The starting design was an antibody Fv, made of heavy-chain (HC) and light-chain (LC) variable domains, set against the phosphoribosylformylglycinamidine synthase subunit PurS from Verrucomicrobiota. All structures and binding effects described here, however plausible, were predicted and not measured.

Target sequence: MKAKVIVLPKQSVLDPQGVAVRDAIHHHGLPAVKAARVGKFIELELDGSQTEAQLHEVCRDLLSNPVIEDYKLVVEG

Starting design: VH: QVQLLESGAELARPGASVKLSCKASGYDFARYFTQWVRQRPGQGLEWIGAILPLQDVIRYSQKFKGKATLTADTSSSTASMQLSSLASEDSAVYYCARESKGLDYWGQGTSVTVSS VL: DIQMTQSPSSLSASLGGKVTITCKANQDIYNHLAWYQHKPGKGPRLLIYYASSLHSGISSRFSGSGSGRDYSFSISNLEPEDAATYYCLQTQNLPYTFGGGTKLEIK

Backbone model:
């Protein structure tokens, strides 16, 4: 049983890595790409004793900084 | 300071609908589950459902599917529960609560009375 | 659904005493159990979460223990303000389910 966590900078927050990636994509031949954001993908292995509420707590309180980041959690079993 | 402020008491006729509201303050409402719980007269506490606005997660007790509809408005930090097709057994005090580690903050409760 | 059997349904105790309330689940709940105090006219109040962790601002007179299916909650050095109804809640599985409650009276 696995949980997948995507953590990205908020759209309102400057992301220098994203700007650099966008610029690289423009030079590769896609000048109409408006933005890119660079974040983290975290995969968790679960044994079934974890709850949906606990996983959201960990994402909210530990795996992301709520001032500058958003997260998305998907649990696959 | 974390606070949940529930809407005022409701008096309704059988077959009507009511919408209860729960306004959150002092925390990032969209990032926490809001839980809904009721207590019928002389009975214990009973879980109805939960909503996590930012993740678009809504969960219902099977008993309340079709009876309760949970929504949230993140711009006003307000969770709402609509109770439809009201019957006398729906008369109860309804609570909202934030879930963090446990249901750590609760509203004062909204009394719903269904009478013919 | 997980059924929570809470005992006793009521009890009466003296100031300064100690009481213990139990909840038993019909399957393992992995310490996903919390204890709440409920007084008429107010919302419930979280006392203990994750079976034994004391919620912020709650007196150390309250305690919880247990594992698996069997959980206990105790109040020591009873005070008049402890008169209330107490509930356990399991959050391991949906639907969340409460114990039946224990009404505590202080003499």
């Amino acid at each position: 049983m696995k949980a997948k966590v995507i953590v990205l900078p908020k759209q309102s927050v400057l992301d220098p890595q994203g700007v650099a990636v966008r610029d690289a994509i423009h030079h590769h031949g896609l000048p109409a790409v408006k933005a890119a954001r660079v974040g983290k993908f975290i995969e968790l292995e679960l044994d079934g004793s974890q709850t949906e509420a606990q996983l959201h707590e960990v994402c909210r309180d530990l795996l992301s900084n709520p001032v500058i980041e958003d997260y998305k959690l998907v649990v696959e079993g | 300071q974390v606070q949940l402020l529930e809407s005022g008491a409701e008096l309704a006729r059988p077959g009507a609908s009511v919408k209860l509201s729960c306004k959150a303050s002092g925390y990032d409402f969209a990032r926490y589950f809001t839980q809904w719980v009721r207590q019928r007269p002389g009975q214990g506490l009973e879980w109805i459902g939960a909503i996590l606005p930012l993740q678009d997660v809504i969960r219902y007790s099977q008993k309340f599917k079709g009876k309760a509809t949970l929504t949230a408005d993140t711009s006003s930090s307000t969770a709402s529960m609509q109770l439809s097709s009201l019957a006398s057994e729906d008369s109860a005090v309804y609570y909202c609560a934030r879930e963090s580690k446990g249901l750590d903050y609760w509203g004062q409760g909204t009394s719903v009375t269904v009478s013919s | 659904d997980i059924q929570m059997t809470q005992s006793p349904s009521s009890l009466s105790a003296s100031l300064g005493g100690k009481v213990t309330i139990t909840c038993k689940a019909n399957q393992d709940i992995y310490n996903h159990l919390a204890w709440y105090q409920h007084k008429p006219g107010k919302g419930p109040r979280l006392l203990i979460y994750y079976a034994s962790s004391l919620h912020s601002g709650i007196s150390s007179r309250f305690s919880g223990s247990g594992s698996g299916r069997d959980y206990s909650f105790s109040i020591s050095n009873l005070e008049p303000e402890d008169a209330a109804t107490y509930y356990c809640l399991q959050t391991q599985n949906l639907p969340y389910t409460f114990g039946g409650g224990t009404k505590l009276e202080i003499k």

Numbering runs sequentially along each chain and follows no antibody scheme. Binder residues carry HC or LC, and residues without either belong to the target.

The Fv lay across a charged target helix and reached a strand on one side and a loop on the other. Along the helix, HC Phe33 packed against Glu52, Ala53 and His56, HC Leu52 against His56, and HC Tyr32 against Arg60. Salt bridges joined HC Arg59 to Glu52 and HC Lys101 to Glu57. At the strand, HC Gln55 hydrogen-bonded to the backbone and HC Arg31 paired with Asp70. LC Tyr30, LC His32 and LC Gln92 met the stretch from Gly48 to Gln54, where the loop enters the helix.

The first candidate had lysine in place of HC Arg59, in CDR-H2, and scored below the starting design. Lysine still formed the salt bridge with Glu52, but HC Phe33 no longer packed against that glutamate. Arginine's broad, flat guanidinium group may have held Glu52 in a position that lysine's single amine could not maintain, so that matching the charge was not enough.

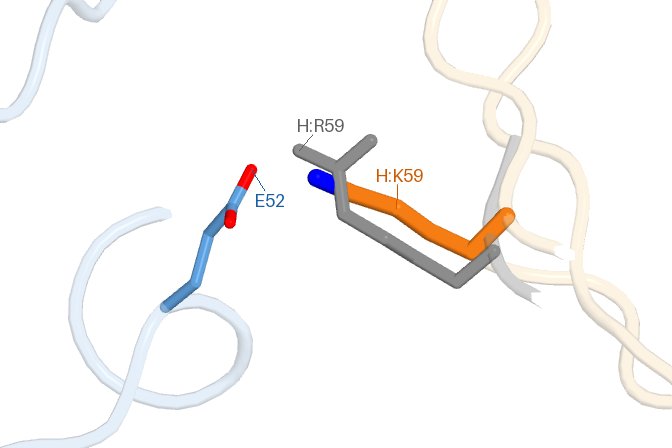
Lysine in place of HC Arg59 beside Glu52, with the old side chain gray, the new one orange and target residues blue, as in all the close-ups. The close-ups each come from a single predicted structure, whose polar contacts are dashed; some don't hold up in repeat predictions, and the text doesn't count them.

Tryptophan in place of HC Gln55, also in CDR-H2, scored far below the parent sequence, which was still the starting design. The glutamine had packed against His56, Tyr71 and Lys72 and hydrogen-bonded to the backbone of Tyr71 and Leu73, while its own backbone bonded to Lys72. No reliable bound structure emerged with tryptophan. An amide can both donate and accept hydrogen bonds along a strand, and the bulky indole probably could not take over that role.

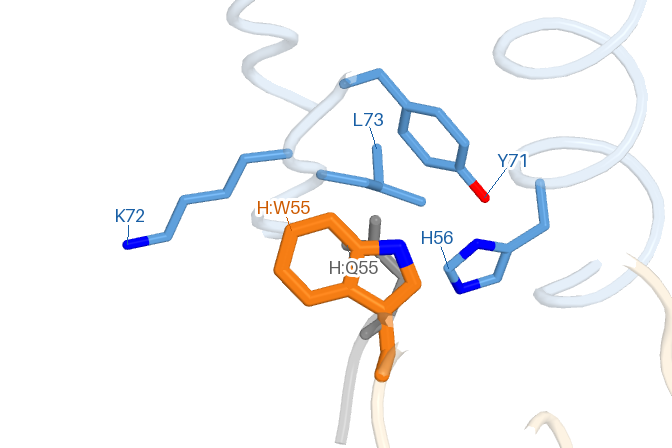
Tryptophan in place of HC Gln55, with His56, Tyr71, Lys72 and Leu73.

With phenylalanine in place of HC Tyr32, in CDR-H1, the next candidate scored about level with the parent sequence. Both rings packed against Arg60, which suggested that the aromatic surface made the contact and the hydroxyl added little. Tyrosine stayed.

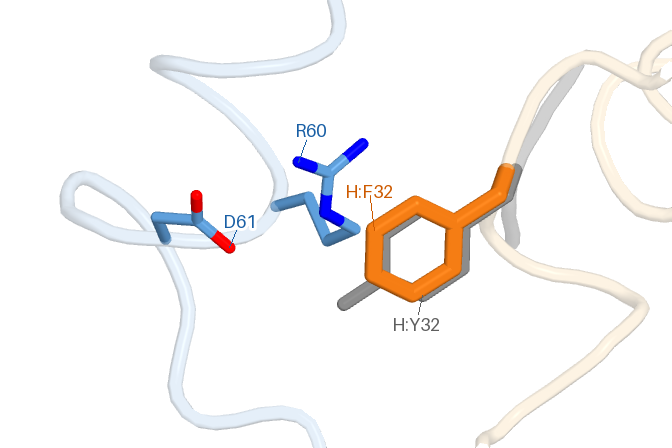
Phenylalanine in place of HC Tyr32, near Arg60 and Asp61.

Asparagine in place of HC Arg31, in CDR-H1, together with threonine in place of LC Tyr96, in CDR-L3, scored below the parent sequence. The arginine had bridged to Asp70 and packed against Arg60 and Pro66, though it also lay near the positive Lys10. Asparagine kept only the Arg60 contact. LC Tyr96 had just grazed Ala53, and threonine made no persistent contact with the target. Either mutation, or both, could have caused the decline.

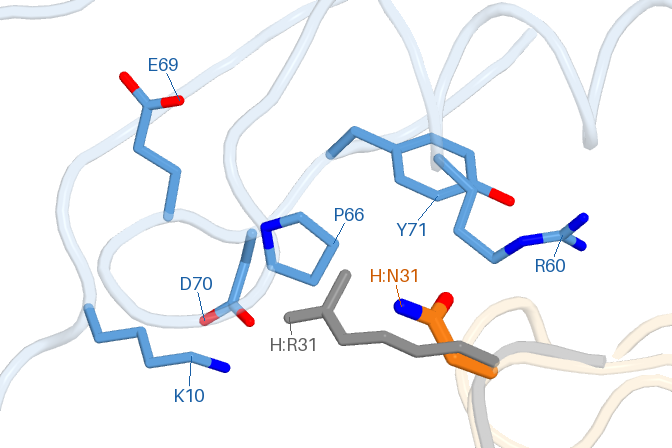
Asparagine in place of HC Arg31, with Lys10, Arg60, Pro66 and Asp70 among the target residues shown.

A candidate with tyrosine in place of HC Arg59 fell far below the parent sequence. It could not be placed on the target with confidence, so there were no new contacts to inspect. A neutral ring cannot form the salt bridge with Glu52. Taken with the lysine result, this suggested that the site favored both a positive charge and the particular shape of arginine.

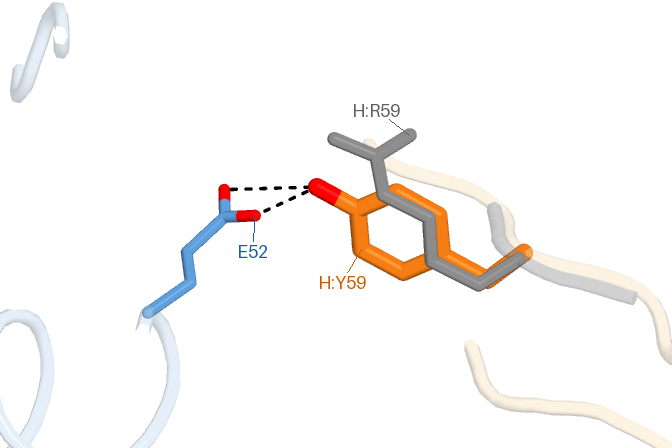
Tyrosine in place of HC Arg59, with Glu52.

Threonine in place of LC His32, in CDR-L1, scored much the same as the parent sequence. It kept a hydrogen bond to Gln54 but gave up histidine's packing against Thr51 and Gln54. Nearby, LC Gln92 moved its hydrogen bond from the backbone of Gly48 to that of Ser49. This edge of the interface seemed able to adjust to a smaller polar residue, and histidine was retained.

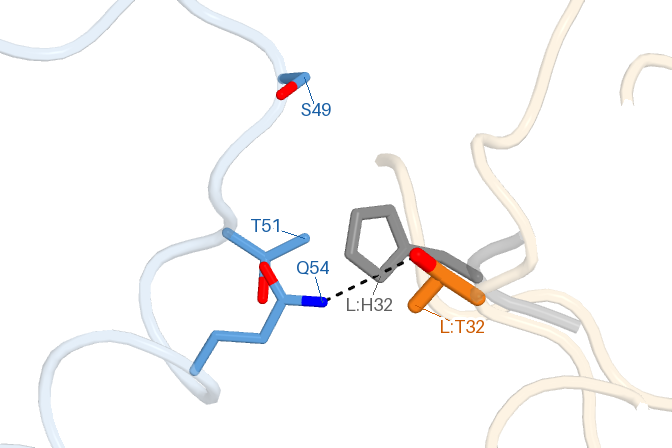
Threonine in place of LC His32, near Ser49, Thr51 and Gln54.

Glutamine in place of HC Leu54, in CDR-H2, scored above the parent sequence. Leucine had only brushed Asp70, whereas glutamine hydrogen-bonded to the backbone of Tyr71, next to HC Gln55. The likely benefit was that a polar group on the strand now had a partner, which a hydrocarbon side chain could not supply. This candidate became the parent sequence.

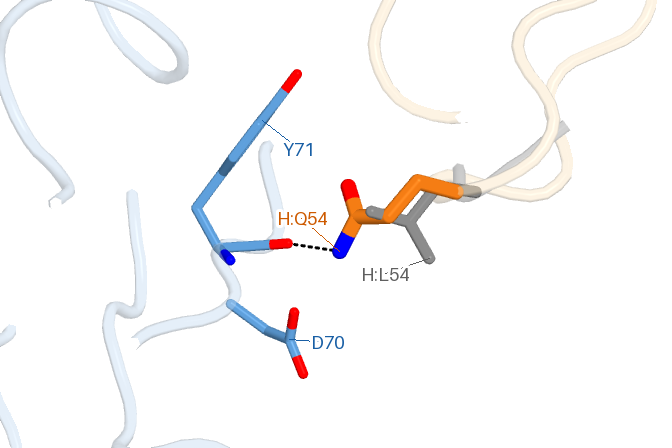
Glutamine in place of HC Leu54, with Asp70 and Tyr71.

Combining serine in place of HC Tyr32 with leucine in place of HC Gln55 gave a candidate that scored far below the new parent sequence. No dependable complex was predicted. Serine removed the ring that had lain against Arg60, and leucine, although close to glutamine in size, lacked the amide that had bonded to the strand. The second loss fitted the tryptophan result, but the two mutations could not be weighed separately.

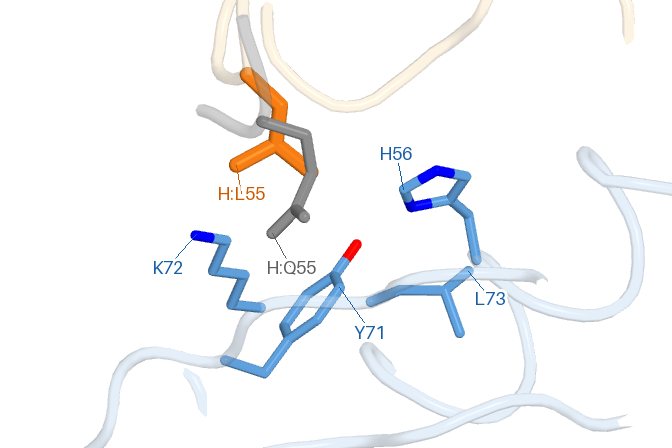
Leucine in place of HC Gln55, with His56, Tyr71, Lys72 and Leu73.

Lysine in place of LC Gln92, in CDR-L3, lifted the next candidate above the parent sequence. It preserved the hydrogen bond to the backbone of Gly48 and added packing against Ser49, although LC His32 lost its hydrogen bond to Gln54. The longer side chain plausibly lay along the loop while offering a charged amine to a backbone carbonyl. The mutation was carried forward with HC Gln54.

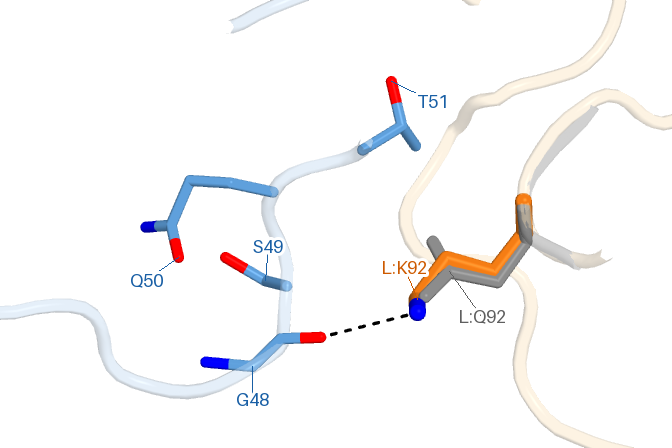
Lysine in place of LC Gln92, beside the loop from Gly48 to Thr51.

Arginine in place of HC Lys101, in CDR-H3, scored on a par with the parent sequence. Each side chain packed against Glu57 and formed a salt bridge with it. In contrast to HC position 59, either basic residue appeared to serve here, and lysine remained in the parent sequence.

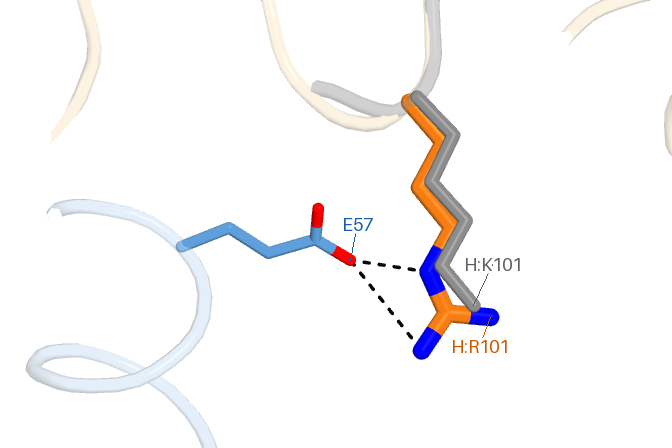
Arginine in place of HC Lys101, with Glu57.

The candidate with isoleucine in place of HC Leu52, in CDR-H2, also scored about even with the parent sequence. Isoleucine packed against His56 as leucine had, and HC Glu99 picked up a contact with Ala53. The position apparently accepted a different branching pattern in a hydrophobic side chain of the same size. The mutation was not kept.

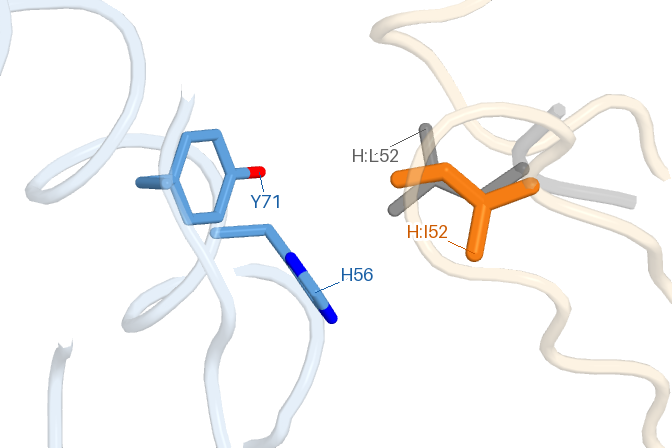
Isoleucine in place of HC Leu52, near His56 and Tyr71.

Aspartate in place of HC Leu52, paired with tyrosine in place of LC His32, scored far below the parent sequence and yielded no trustworthy binding geometry. In the parent sequence, the leucine covered His56, while the histidine packed against Thr51 and hydrogen-bonded to the backbone of Ser49. Aspartate may have put a charge where nonpolar packing was needed, or tyrosine may have crowded the loop. Neither was tested alone.

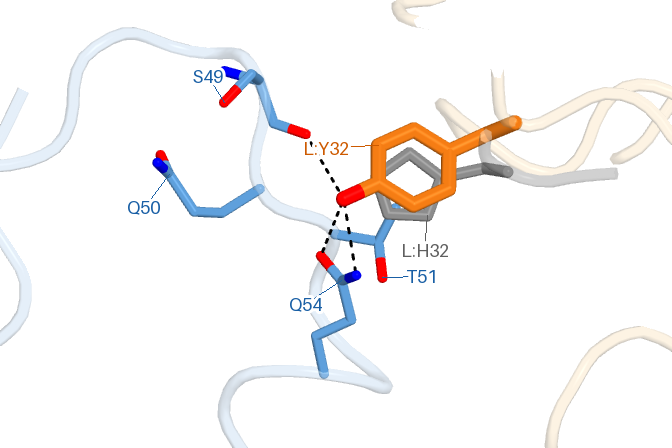
Tyrosine in place of LC His32, with Ser49, Gln50, Thr51 and Gln54.

Leucine in place of HC Arg31 scored about the same as the parent sequence. It gave up the salt bridge with Asp70 and a hydrogen bond that arginine by then made to the backbone of Glu69. It kept the packing against Arg60 and Pro66, and its own backbone bonded to Arg60. Removing a positive charge from beside Lys10 may have offset the losses. Arginine stayed.

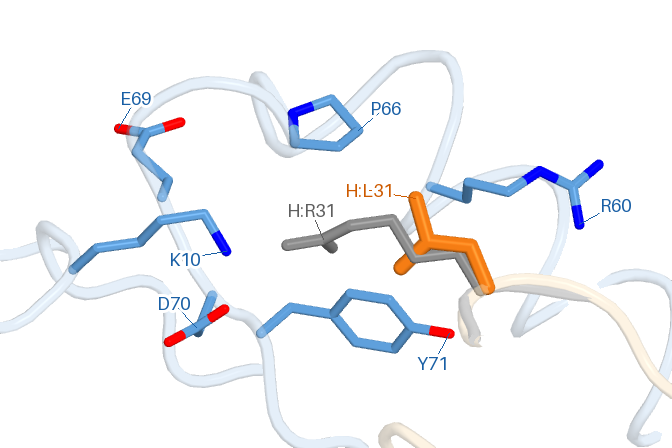
Leucine in place of HC Arg31, with Lys10, Arg60, Pro66, Glu69 and Asp70.

Glycine in place of HC Arg31 likewise finished level with the parent sequence and was not adopted. Its only contact was a hydrogen bond from its backbone to Arg60. HC Gln54 also lost its bond to Tyr71, and HC Gln55 its bonds to Lys72 and Leu73. The contacts did not explain why so much could go without a penalty, a reason for caution in crediting any single hydrogen bond. Arginine looked dispensable here, so the earlier decline may have come from asparagine itself or from threonine in place of LC Tyr96.

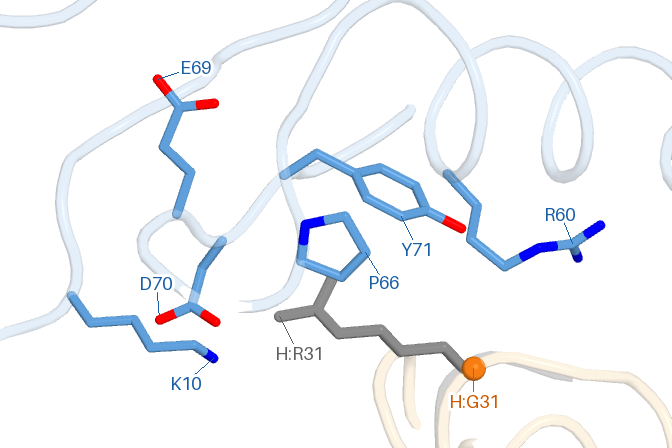
Glycine in place of HC Arg31, with Lys10, Arg60, Pro66, Glu69 and Asp70.

Phenylalanine in place of LC Tyr30, in CDR-L1, along with lysine in place of LC Tyr50, in CDR-L2, scored neither clearly above nor below the parent sequence. Phenylalanine rested against Ser49 as tyrosine had, and lysine, like the tyrosine it replaced, made only glancing contact with Gln54. With the contacts essentially unchanged, the neutral outcome was unsurprising. Both tyrosines were retained.

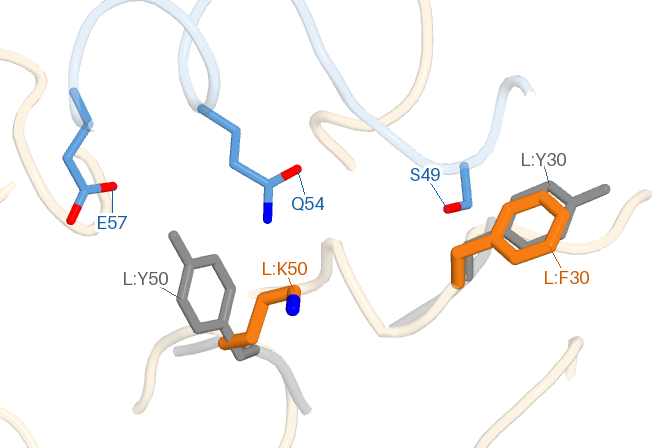
Phenylalanine in place of LC Tyr30 and lysine in place of LC Tyr50, with Ser49, Gln54 and Glu57.

Aspartate in place of HC Ser100 and arginine in place of HC Lys101, neighbors in CDR-H3, together scored above the parent sequence. Serine had scarcely reached Glu57 and Arg60, whereas aspartate formed a salt bridge with Arg60. The arginine bridged to Asp61, where lysine had paired with Glu57, and its backbone hydrogen-bonded to Glu57. Like charges also came close: HC Asp100 to Glu57 and Asp61, HC Arg101 to Arg60, and HC Glu99 to Glu57.

The matched pairs presumably outweighed those repulsions. Since the arginine alone had made no difference, the gain seemed to require the aspartate, either by itself or through the new arrangement of both residues. Both mutations entered the parent sequence.

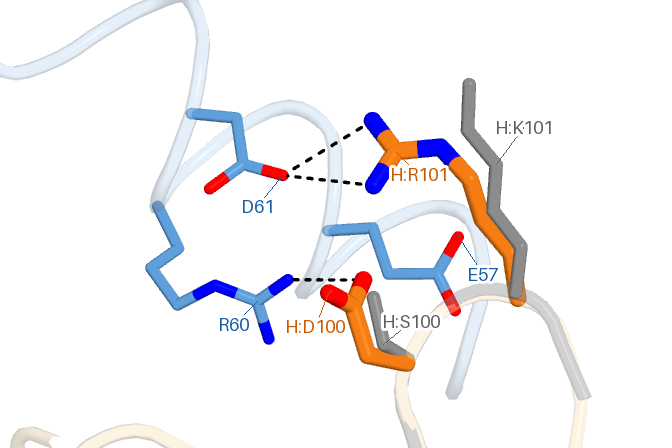
Aspartate in place of HC Ser100 and arginine in place of HC Lys101, with Glu57, Arg60 and Asp61.

Glutamate in place of LC Leu94, in CDR-L3, scored below that parent sequence. Leucine had made no lasting target contact, but glutamate brought a negative charge close to Glu52. HC Phe33 lost its packing against Glu52, as it had with lysine in place of HC Arg59. HC Glu99 was no longer close to Glu57, but any relief was insufficient. Repulsion probably disturbed Glu52, and the mutation was dropped.

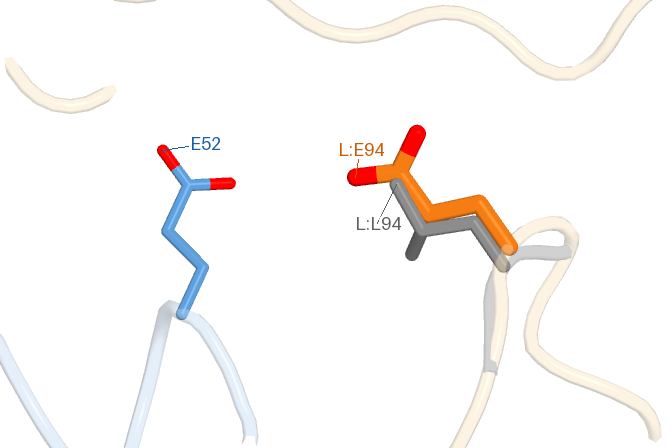
Glutamate in place of LC Leu94, with Glu52.

The best design overall carried glutamine in place of HC Leu54, aspartate in place of HC Ser100, arginine in place of HC Lys101 and lysine in place of LC Gln92. It scored far above the starting design, and its interface was predicted with confidence.

Final design: VH: QVQLLESGAELARPGASVKLSCKASGYDFARYFTQWVRQRPGQGLEWIGAILPQQDVIRYSQKFKGKATLTADTSSSTASMQLSSLASEDSAVYYCAREDRGLDYWGQGTSVTVSS VL: DIQMTQSPSSLSASLGGKVTITCKANQDIYNHLAWYQHKPGKGPRLLIYYASSLHSGISSRFSGSGSGRDYSFSISNLEPEDAATYYCLQTKNLPYTFGGGTKLEIK

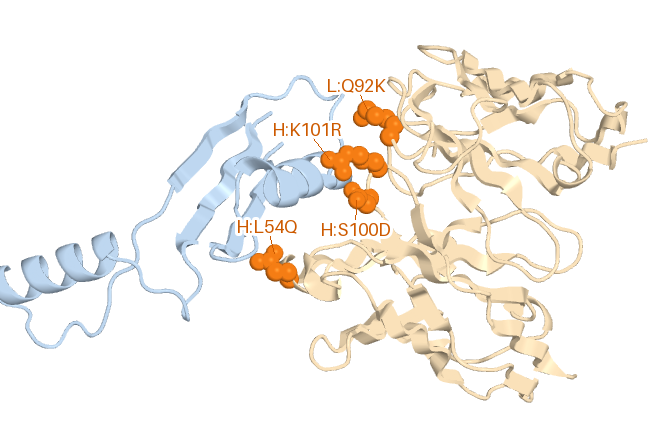
The whole final complex, with the target pale blue, the binder pale orange and the side chains that differ from the start as orange spheres.

The predictions favored a binder that matched the charges along the target helix: arginine at HC 59 for Glu52, and aspartate at HC 100 with arginine at HC 101 for Arg60 and Asp61. Between these sat nonpolar packing, with leucine or isoleucine at HC 52 against His56, tyrosine or phenylalanine at HC 32 against Arg60, and HC Phe33, which was never varied. The strand from Tyr71 to Leu73 was best met by glutamines at HC 54 and HC 55, and the loop at Gly48 and Ser49 by lysine at LC 92. HC 31 tolerated leucine or glycine, LC 32 tolerated threonine, and LC 30 and LC 50 accepted a joint change.

The predictions argued against lysine or tyrosine at HC 59, tryptophan at HC 55, and an acidic residue at LC 94 near Glu52. They also disfavored, though only as pairs, serine at HC 32 with leucine at HC 55, aspartate at HC 52 with tyrosine at LC 32, and asparagine at HC 31 with threonine at LC 96. Throughout, predicted binding improved when a lightly engaged position gained a suitable partner while the contacts at Glu52, His56 and the strand stayed in place.